Fitting a nanobody to a Legionella isomerase

A glutamate, carrying its negative charge on a helix close to several nonpolar side chains, marked the site on the target, a putative 5-carboxymethyl-2-hydroxymuconate Delta-isomerase from Legionella. All structures and binding effects described here were computed rather than measured, and may be mistaken.

Target sequence: MPHLTLEYSSNIIEKDKLLSFFSECHAILATSLPANLASCKSRALCSDIFYIADGDSKHAFIHLDIKVMAGRSDETLQSTAHQLMELLNIYFEESMKKFQLQISIEISELGEFFLKSTR

Starting nanobody: QVQLQESGGGLVQAGGSLRLSCAKSGRSSNIISMGWFRQAPGKEREFVAAILWSAGGTNYADSVKGRFTILRDKGMNTAYLQMNSLEPEDTAVYYCAASNNVRMREENVDFWGQGTQVTVSS

Computed backbone of the complex, before any changes:
Amino acid sequence: MPHLTLEYSSNIIEKDKLLSFFSECHAILATSLPANLASCKSRALCSDIFYIADGDSKHAFIHLDIKVMAGRSDETLQSTAHQLMELLNIYFEESMKKFQLQISIEISELGEFFLKSTR
Amino acid sequence: QVQLQESGGGLVQAGGSLRLSCAKSGRSSNIISMGWFRQAPGKEREFVAAILWSAGGTNYADSVKGRFTILRDKGMNTAYLQMNSLEPEDTAVYYCAASNNVRMREENVDFWGQGTQVTVSS
């Protein structure tokens, strides 16, 4: 059951492409982990107030946090992160050109006390 | 196995346009991207354009940006390459490609088409 959170600084350009970006993320996770497509959930959080390094307006950030069920190998998680990084580079190309954009991904396992309703 | 069938190649004068099609058939594997590579005589095969199959994110080689447009129709299982403002340097065999990778590179293509010749005359 992957949970994706995309956090980004408010100066990012491609806000109209976020739903398409999540759709591609879910397709990648369904293939790479693999994950059940029906269990993937994504949300975007805009950081309206942000400060990076020296505070220069040229700075921007995107951070993709992904929590998945335990049981995948390190190689599978690394391959998945690489694919998602390539996707970020495609989808946010304009922001990468306009800003000094820092992009990061973290994949972690859901904790041992994770509970879900399966109605 | 996935099978790829290109069509739409041919001879065109410089400044002209062509549209390539690539129909995907056979048992679906987990294809993430489709695209085109091209190989001019005496050169290595090079990336041209790719489209992400789910939502249509695109990327292009610098040499074709602004002139070529990649499109897909999921219902027809077909990708299209609209090639405008063709130059003699665009003369090559164009290969449709499908990959289980987001960033398509020659070494990570899972399925290749047979190739279609595009010739741009002066």

Residues were numbered sequentially along each chain, not by an antibody scheme. In the starting model, the nanobody's CDR1 loop lay against target Ile28 and Thr31, and CDR2 met the glutamate, Glu24. CDR3 reached target Gln83, Glu86, Leu87 and Ile90, while framework Lys65 paired with target Glu93. Each mutant was made from and compared with the reference, the best design so far.

The first mutant, p.Asn101Asp + p.Val102Ala, was expected to be a far weaker binder. In CDR3, Asn101 had hydrogen-bonded to target Gln83, and Val102 had nestled among target Ile28, Gln83, Glu86 and Leu87. The mutant could not be placed reliably. Lost nonpolar bulk or a new negative charge near target Glu86 may have been responsible, and the starting design remained the reference.

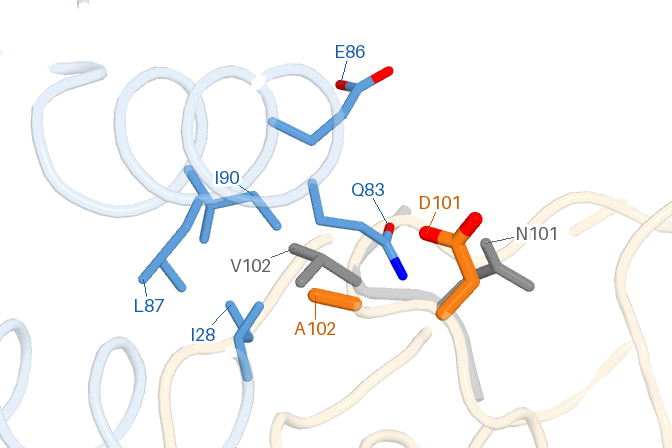
The p.Asn101Asp + p.Val102Ala mutant laid onto the earlier pose, with old side chains gray, new ones orange and target Ile28, Gln83, Glu86, Leu87 and Ile90 blue. Here and below, any dashes link polar atoms that lie close in one sampled model; the text follows the consensus of the predictions, so the two can differ.

With p.Ala55Gly in CDR2, the modelled interface improved greatly. Alanine had rested against target Ser20 and Glu24. Glycine gave up that packing but kept the backbone hydrogen bond to Glu24, and both its backbone and that of nearby Gly57 now bonded to target Tyr91. Binder Leu52 reached target Ile90, and binder Ile32 traded target Thr31 for Ala27. Glycine allows backbone angles that other residues resist, which probably let the loop settle more closely. This mutant became the reference.

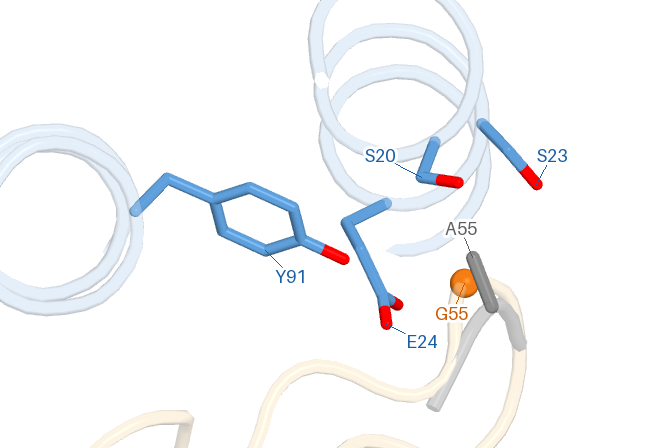
The p.Ala55Gly mutation beside target Ser20, Ser23, Glu24 and Tyr91.

Next door, p.Gly56Ala was predicted to diminish binding sharply. Gly56 had made a backbone hydrogen bond to target Glu24, whereas alanine only grazed Glu24 and Tyr91. Binder Ser54 also lost its hydrogen bonding to target Ser23, and binder Ile32 left target Ala27. An added methyl group seemed enough to unsettle the loop.

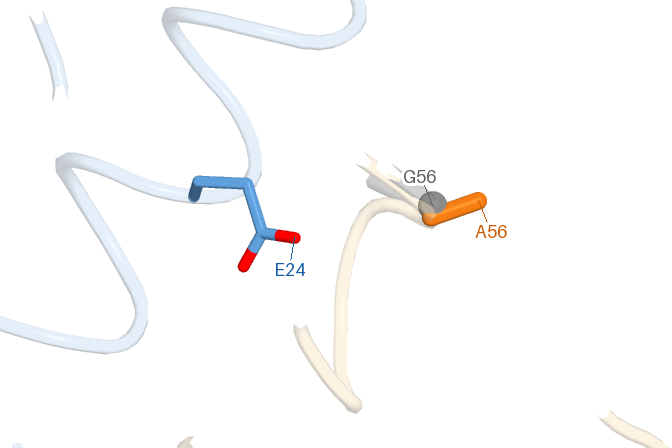
The p.Gly56Ala mutation with target Glu24.

The modelled interface deteriorated with p.Ile32Met + p.Gly57Leu. Methionine in CDR1 kept the contacts with target Ala27 and Ile28 and added Thr31. Leucine in CDR2 exchanged a backbone hydrogen bond to target Tyr91 for packing against Ile90 and Tyr91, and binder Lys65 lost its salt bridge. The new nonpolar contacts apparently did not repay the polar losses, although neither mutation was tested alone.

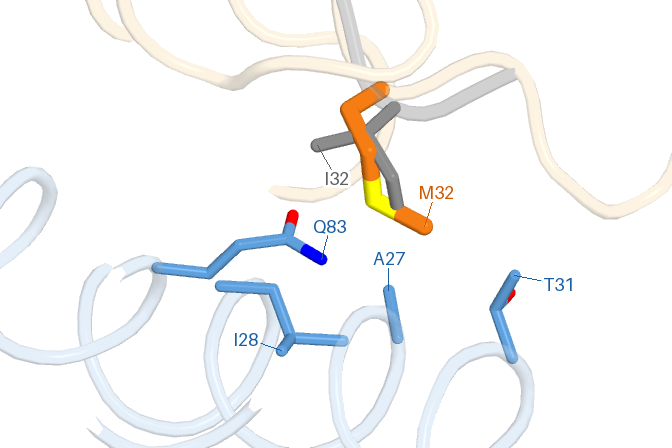
The p.Ile32Met mutation with target Ala27, Ile28, Thr31 and Gln83.

The mutant p.Asn59Asp + p.Arg103Lys was expected to be a weaker binder. Asn59 in CDR2 had only brushed target Ile90, and aspartate made no lasting contact. Arg103 in CDR3 had lain against target Glu86 and Ile90 and formed a salt bridge with Glu86, whereas lysine kept only the packing on Glu86. Arginine's reach and broad charged group may therefore have mattered, though the aspartate could also have contributed.

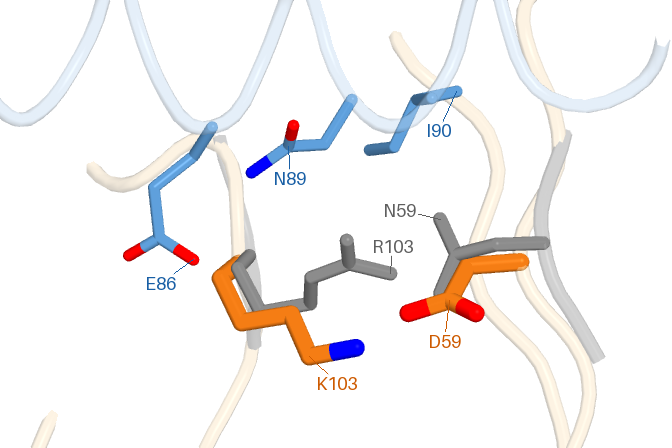
The p.Asn59Asp + p.Arg103Lys mutations with target Glu86, Asn89 and Ile90.

In CDR2, p.Ser54Val + p.Gly57Asp was predicted to diminish binding. Valine touched target Ser23, Glu24 and Ala27 without serine's hydrogen bonds, and aspartate leaned on target Ile90 instead of bonding to Tyr91. The link from binder Gly56 to target Glu24 disappeared, as did the salt bridge of binder Lys65. Either larger side chain could have displaced the loop.

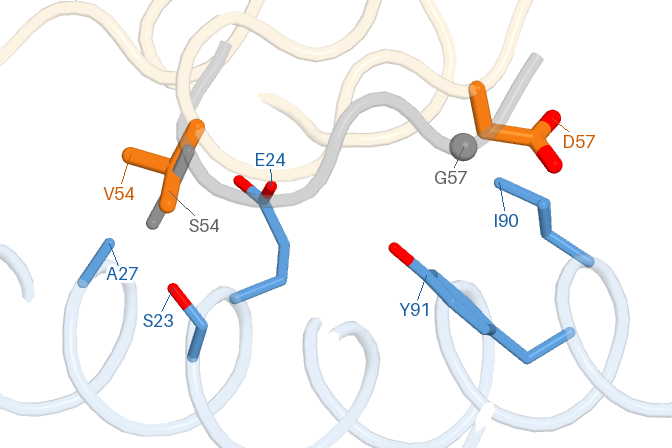
The p.Ser54Val + p.Gly57Asp mutations with target Ser23, Glu24, Ala27, Ile90 and Tyr91.

With p.Ser54Ala + p.Asn101Gln, the modelled interface improved. Alanine surrendered serine's hydrogen bonds to target Ser23 but retained its packing and backbone bond with Glu24, which the backbone of binder Gly57 now bonded as well. The longer Gln101 kept the hydrogen bond to target Gln83 and added packing against it. Either change might have supplied the gain, and both were carried forward with Gly55 in the new reference.

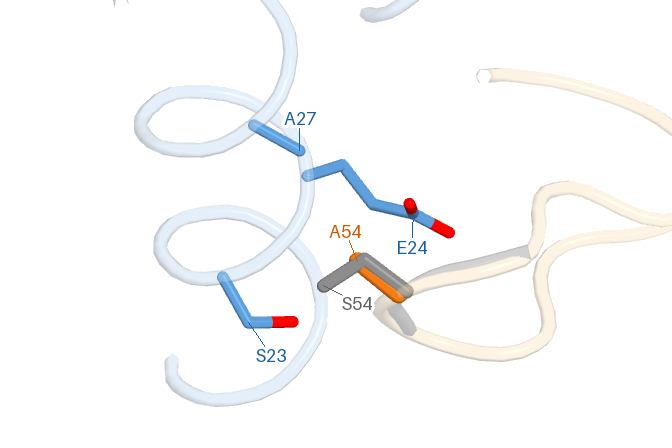
The p.Ser54Ala mutation beside target Ser23, Glu24 and Ala27.

The CDR2 mutation p.Thr58Ala was predicted to diminish binding severely. Both residues merely skimmed target Ile90, but binder Gly57 lost its backbone bond to target Glu24. Threonine may have acted indirectly, by supporting the shape of the loop.

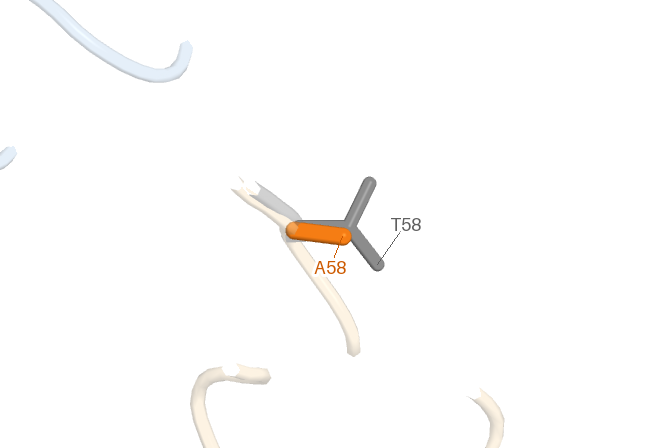
The p.Thr58Ala mutation, with no target residue near enough to draw.

For p.Trp53Gly + p.Arg103Glu, the prediction was a much weaker binder, and no dependable pose emerged. Glutamate put a negative charge where arginine had paired with target Glu86, making repulsion plausible. Trp53 had scarcely met target Glu24, but removing its large ring might have disturbed CDR2 itself.

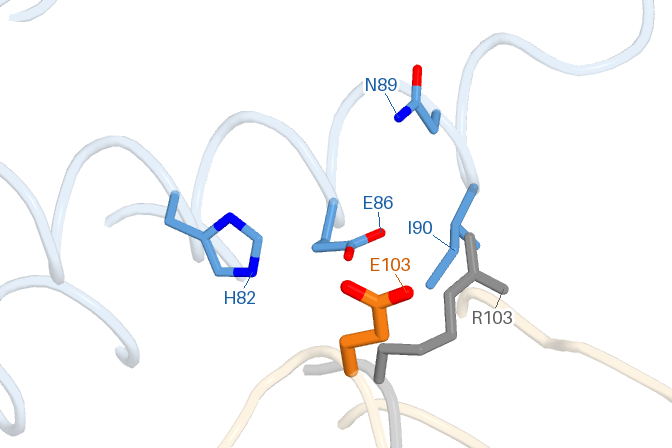
The p.Arg103Glu mutation laid onto the earlier pose, near target His82, Glu86, Asn89 and Ile90.

The modelled interface deteriorated markedly with p.Gln101Ala + p.Val102Ile. Alanine lost glutamine's hydrogen bond and packing with target Gln83. Isoleucine touched the same target residues as valine, yet binder Asn30 and Ile32 lost their contacts with target Thr31, Ala27 and Ile28. The missing polar anchor or the extra bulk may have tipped CDR1 away.

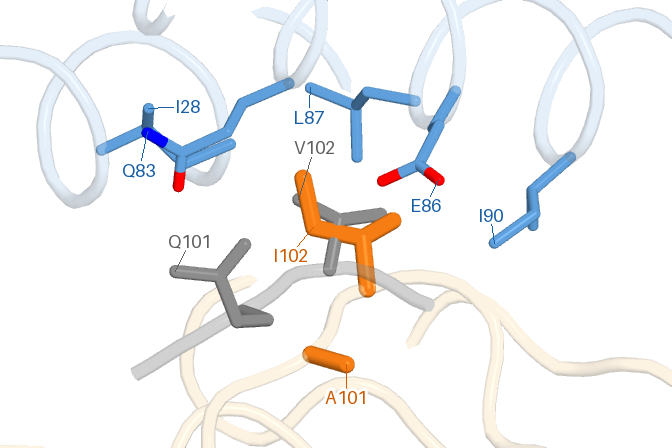
The p.Gln101Ala + p.Val102Ile mutations with target Ile28, Gln83, Glu86, Leu87 and Ile90.

The single mutant p.Ala54Val was expected to be a weaker binder. Valine kept the backbone bond to target Glu24 but shifted its packing to Ser23 and Ala27, while binder Gly56 and Gly57 lost their bonds to the glutamate. As in the earlier mutant with valine here, a branched side chain seemed to hold the loop away from target Glu24.

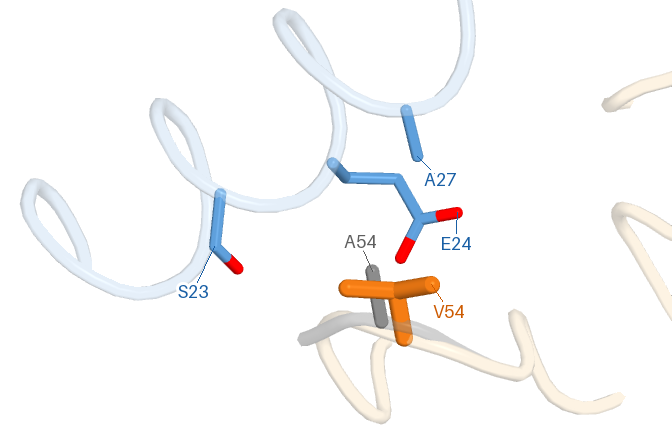
The p.Ala54Val mutation beside target Ser23, Glu24 and Ala27.

Introducing p.Gly56Thr was predicted to diminish binding greatly. Threonine preserved the backbone bond to target Glu24 and added hydrogen bonds to Ser20 and Tyr91, so the contacts did not explain the result. Since alanine had also fared badly here, the loop may have needed a conformation that only glycine adopts easily.

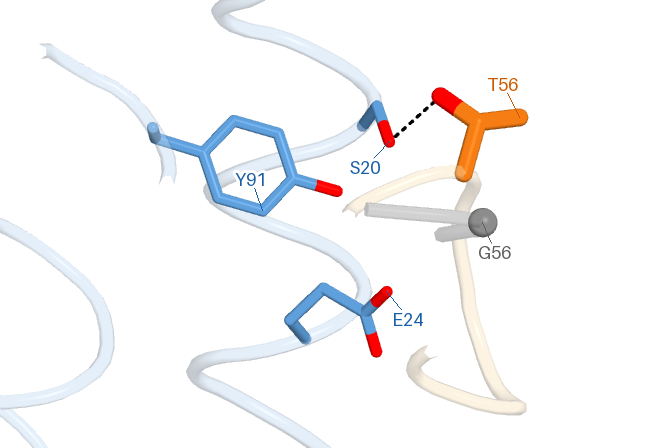
The p.Gly56Thr mutation with target Ser20, Glu24 and Tyr91.

With p.Gly57Pro, the modelled interface deteriorated steeply. Proline lay against target Ile90 and Tyr91 in place of glycine's backbone bonds to Glu24 and Tyr91. Binder Gly56 also lost its bond to target Glu24, and binder Lys65 its salt bridge. Proline has a constrained backbone and no amide hydrogen to donate, both likely handicaps in this loop.

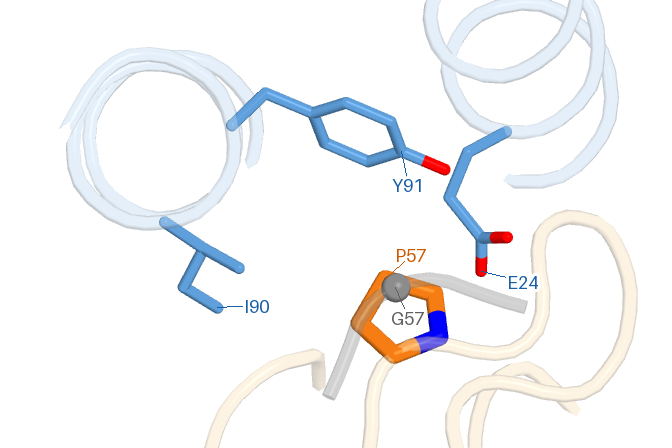
The p.Gly57Pro mutation with target Glu24, Ile90 and Tyr91.

The mutant p.Leu52Asn + p.Ala54Arg was expected to be a far weaker binder. Both original CDR2 residues had pressed against target Glu24, and the mutant had no trustworthy placement. Although arginine could in principle pair with glutamate, its bulk may have crowded the loop, or the loss of leucine's nonpolar surface may have been costly.

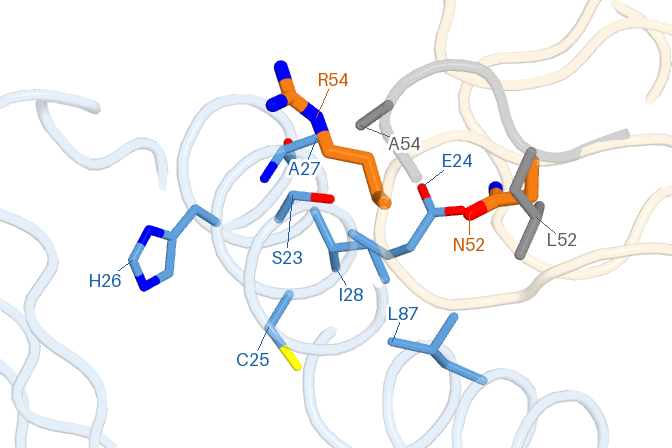
The p.Leu52Asn + p.Ala54Arg mutant laid onto the earlier pose, near target Ser23 through Ile28 and Leu87.

In CDR1, p.Asn30Gly left predicted binding essentially unchanged. Asparagine had rested on target Thr31 and glycine hardly reached it, suggesting that this contact contributed little. The reference was retained.

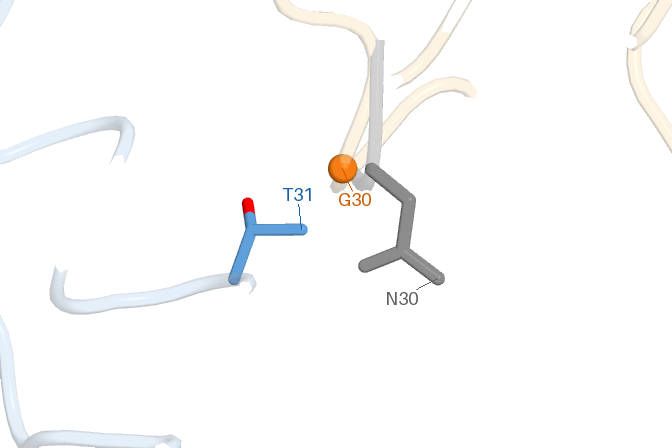
The p.Asn30Gly mutation beside target Thr31.

The mutation p.Thr58Ile was predicted to diminish binding. Isoleucine, like threonine, made only glancing contact with target Ile90, so the contacts offered no explanation. The penalty was smaller than with alanine, perhaps because isoleucine preserved threonine's branching while lacking its hydroxyl.

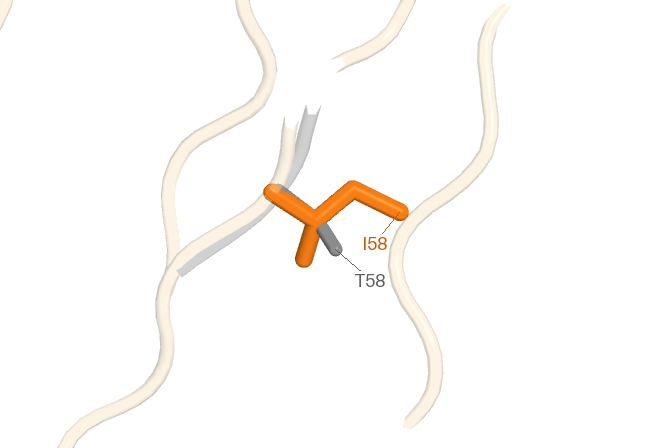
The p.Thr58Ile mutation, with no target residue close enough to show.

With p.Asn59His, the modelled interface held about steady. Histidine settled against target Ile90, which asparagine had only brushed, but the added contact brought no evident benefit and the mutation was not kept.

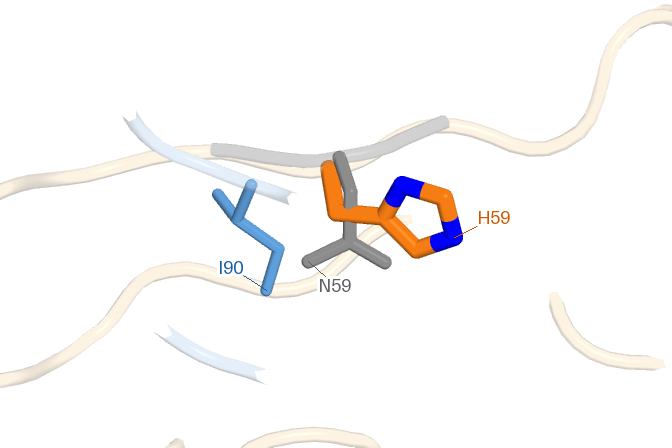
The p.Asn59His mutation beside target Ile90.

The best design overall was p.Ser54Ala + p.Ala55Gly + p.Asn101Gln. Its interface was modelled with confidence, and it was expected to be a much stronger binder than the starting nanobody.

Final nanobody: QVQLQESGGGLVQAGGSLRLSCAKSGRSSNIISMGWFRQAPGKEREFVAAILWAGGGTNYADSVKGRFTILRDKGMNTAYLQMNSLEPEDTAVYYCAASNQVRMREENVDFWGQGTQVTVSS

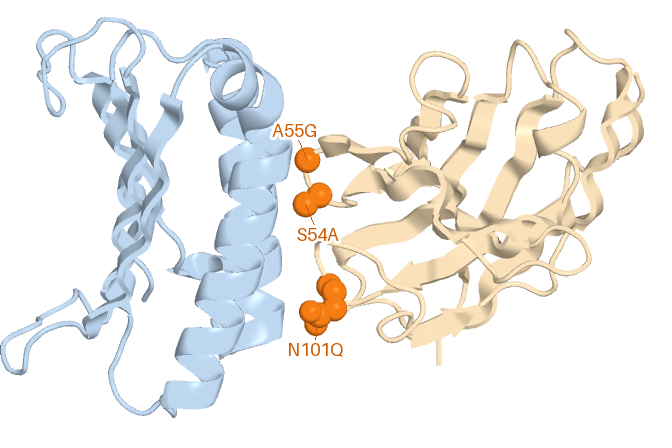
The whole final complex, with the target pale blue, the nanobody pale orange and side chains that differ from the start as orange spheres.

Above all, the predictions favored a compact CDR2 that offered its backbone to target Glu24 and Tyr91. This meant a small residue at binder position 54 and glycines at 55, 56 and 57, flanked by Leu52 against the glutamate and Thr58 in an apparently supporting role. Gly55 was the only gain traced to a single mutation. In CDR3, the favored design used Gln101 to hydrogen-bond with target Gln83, the modest nonpolar Val102 to meet target Ile28 and Leu87, and Arg103 to pair with target Glu86, although these positions were only mutated in combinations. Binder Ile32 on target Ala27 and Ile28, and binder Lys65 opposite target Glu93, completed the main contacts, while binder positions 30 and 59 each tolerated a substitution.

The predictions disfavored bulky or rigid residues at binder positions 54 to 57, replacement of Thr58, and mutants that brought acidic residues into CDR3. Added side-chain packing was generally a poor trade when it cost the loop its backbone hydrogen bonds to target Glu24 and Tyr91.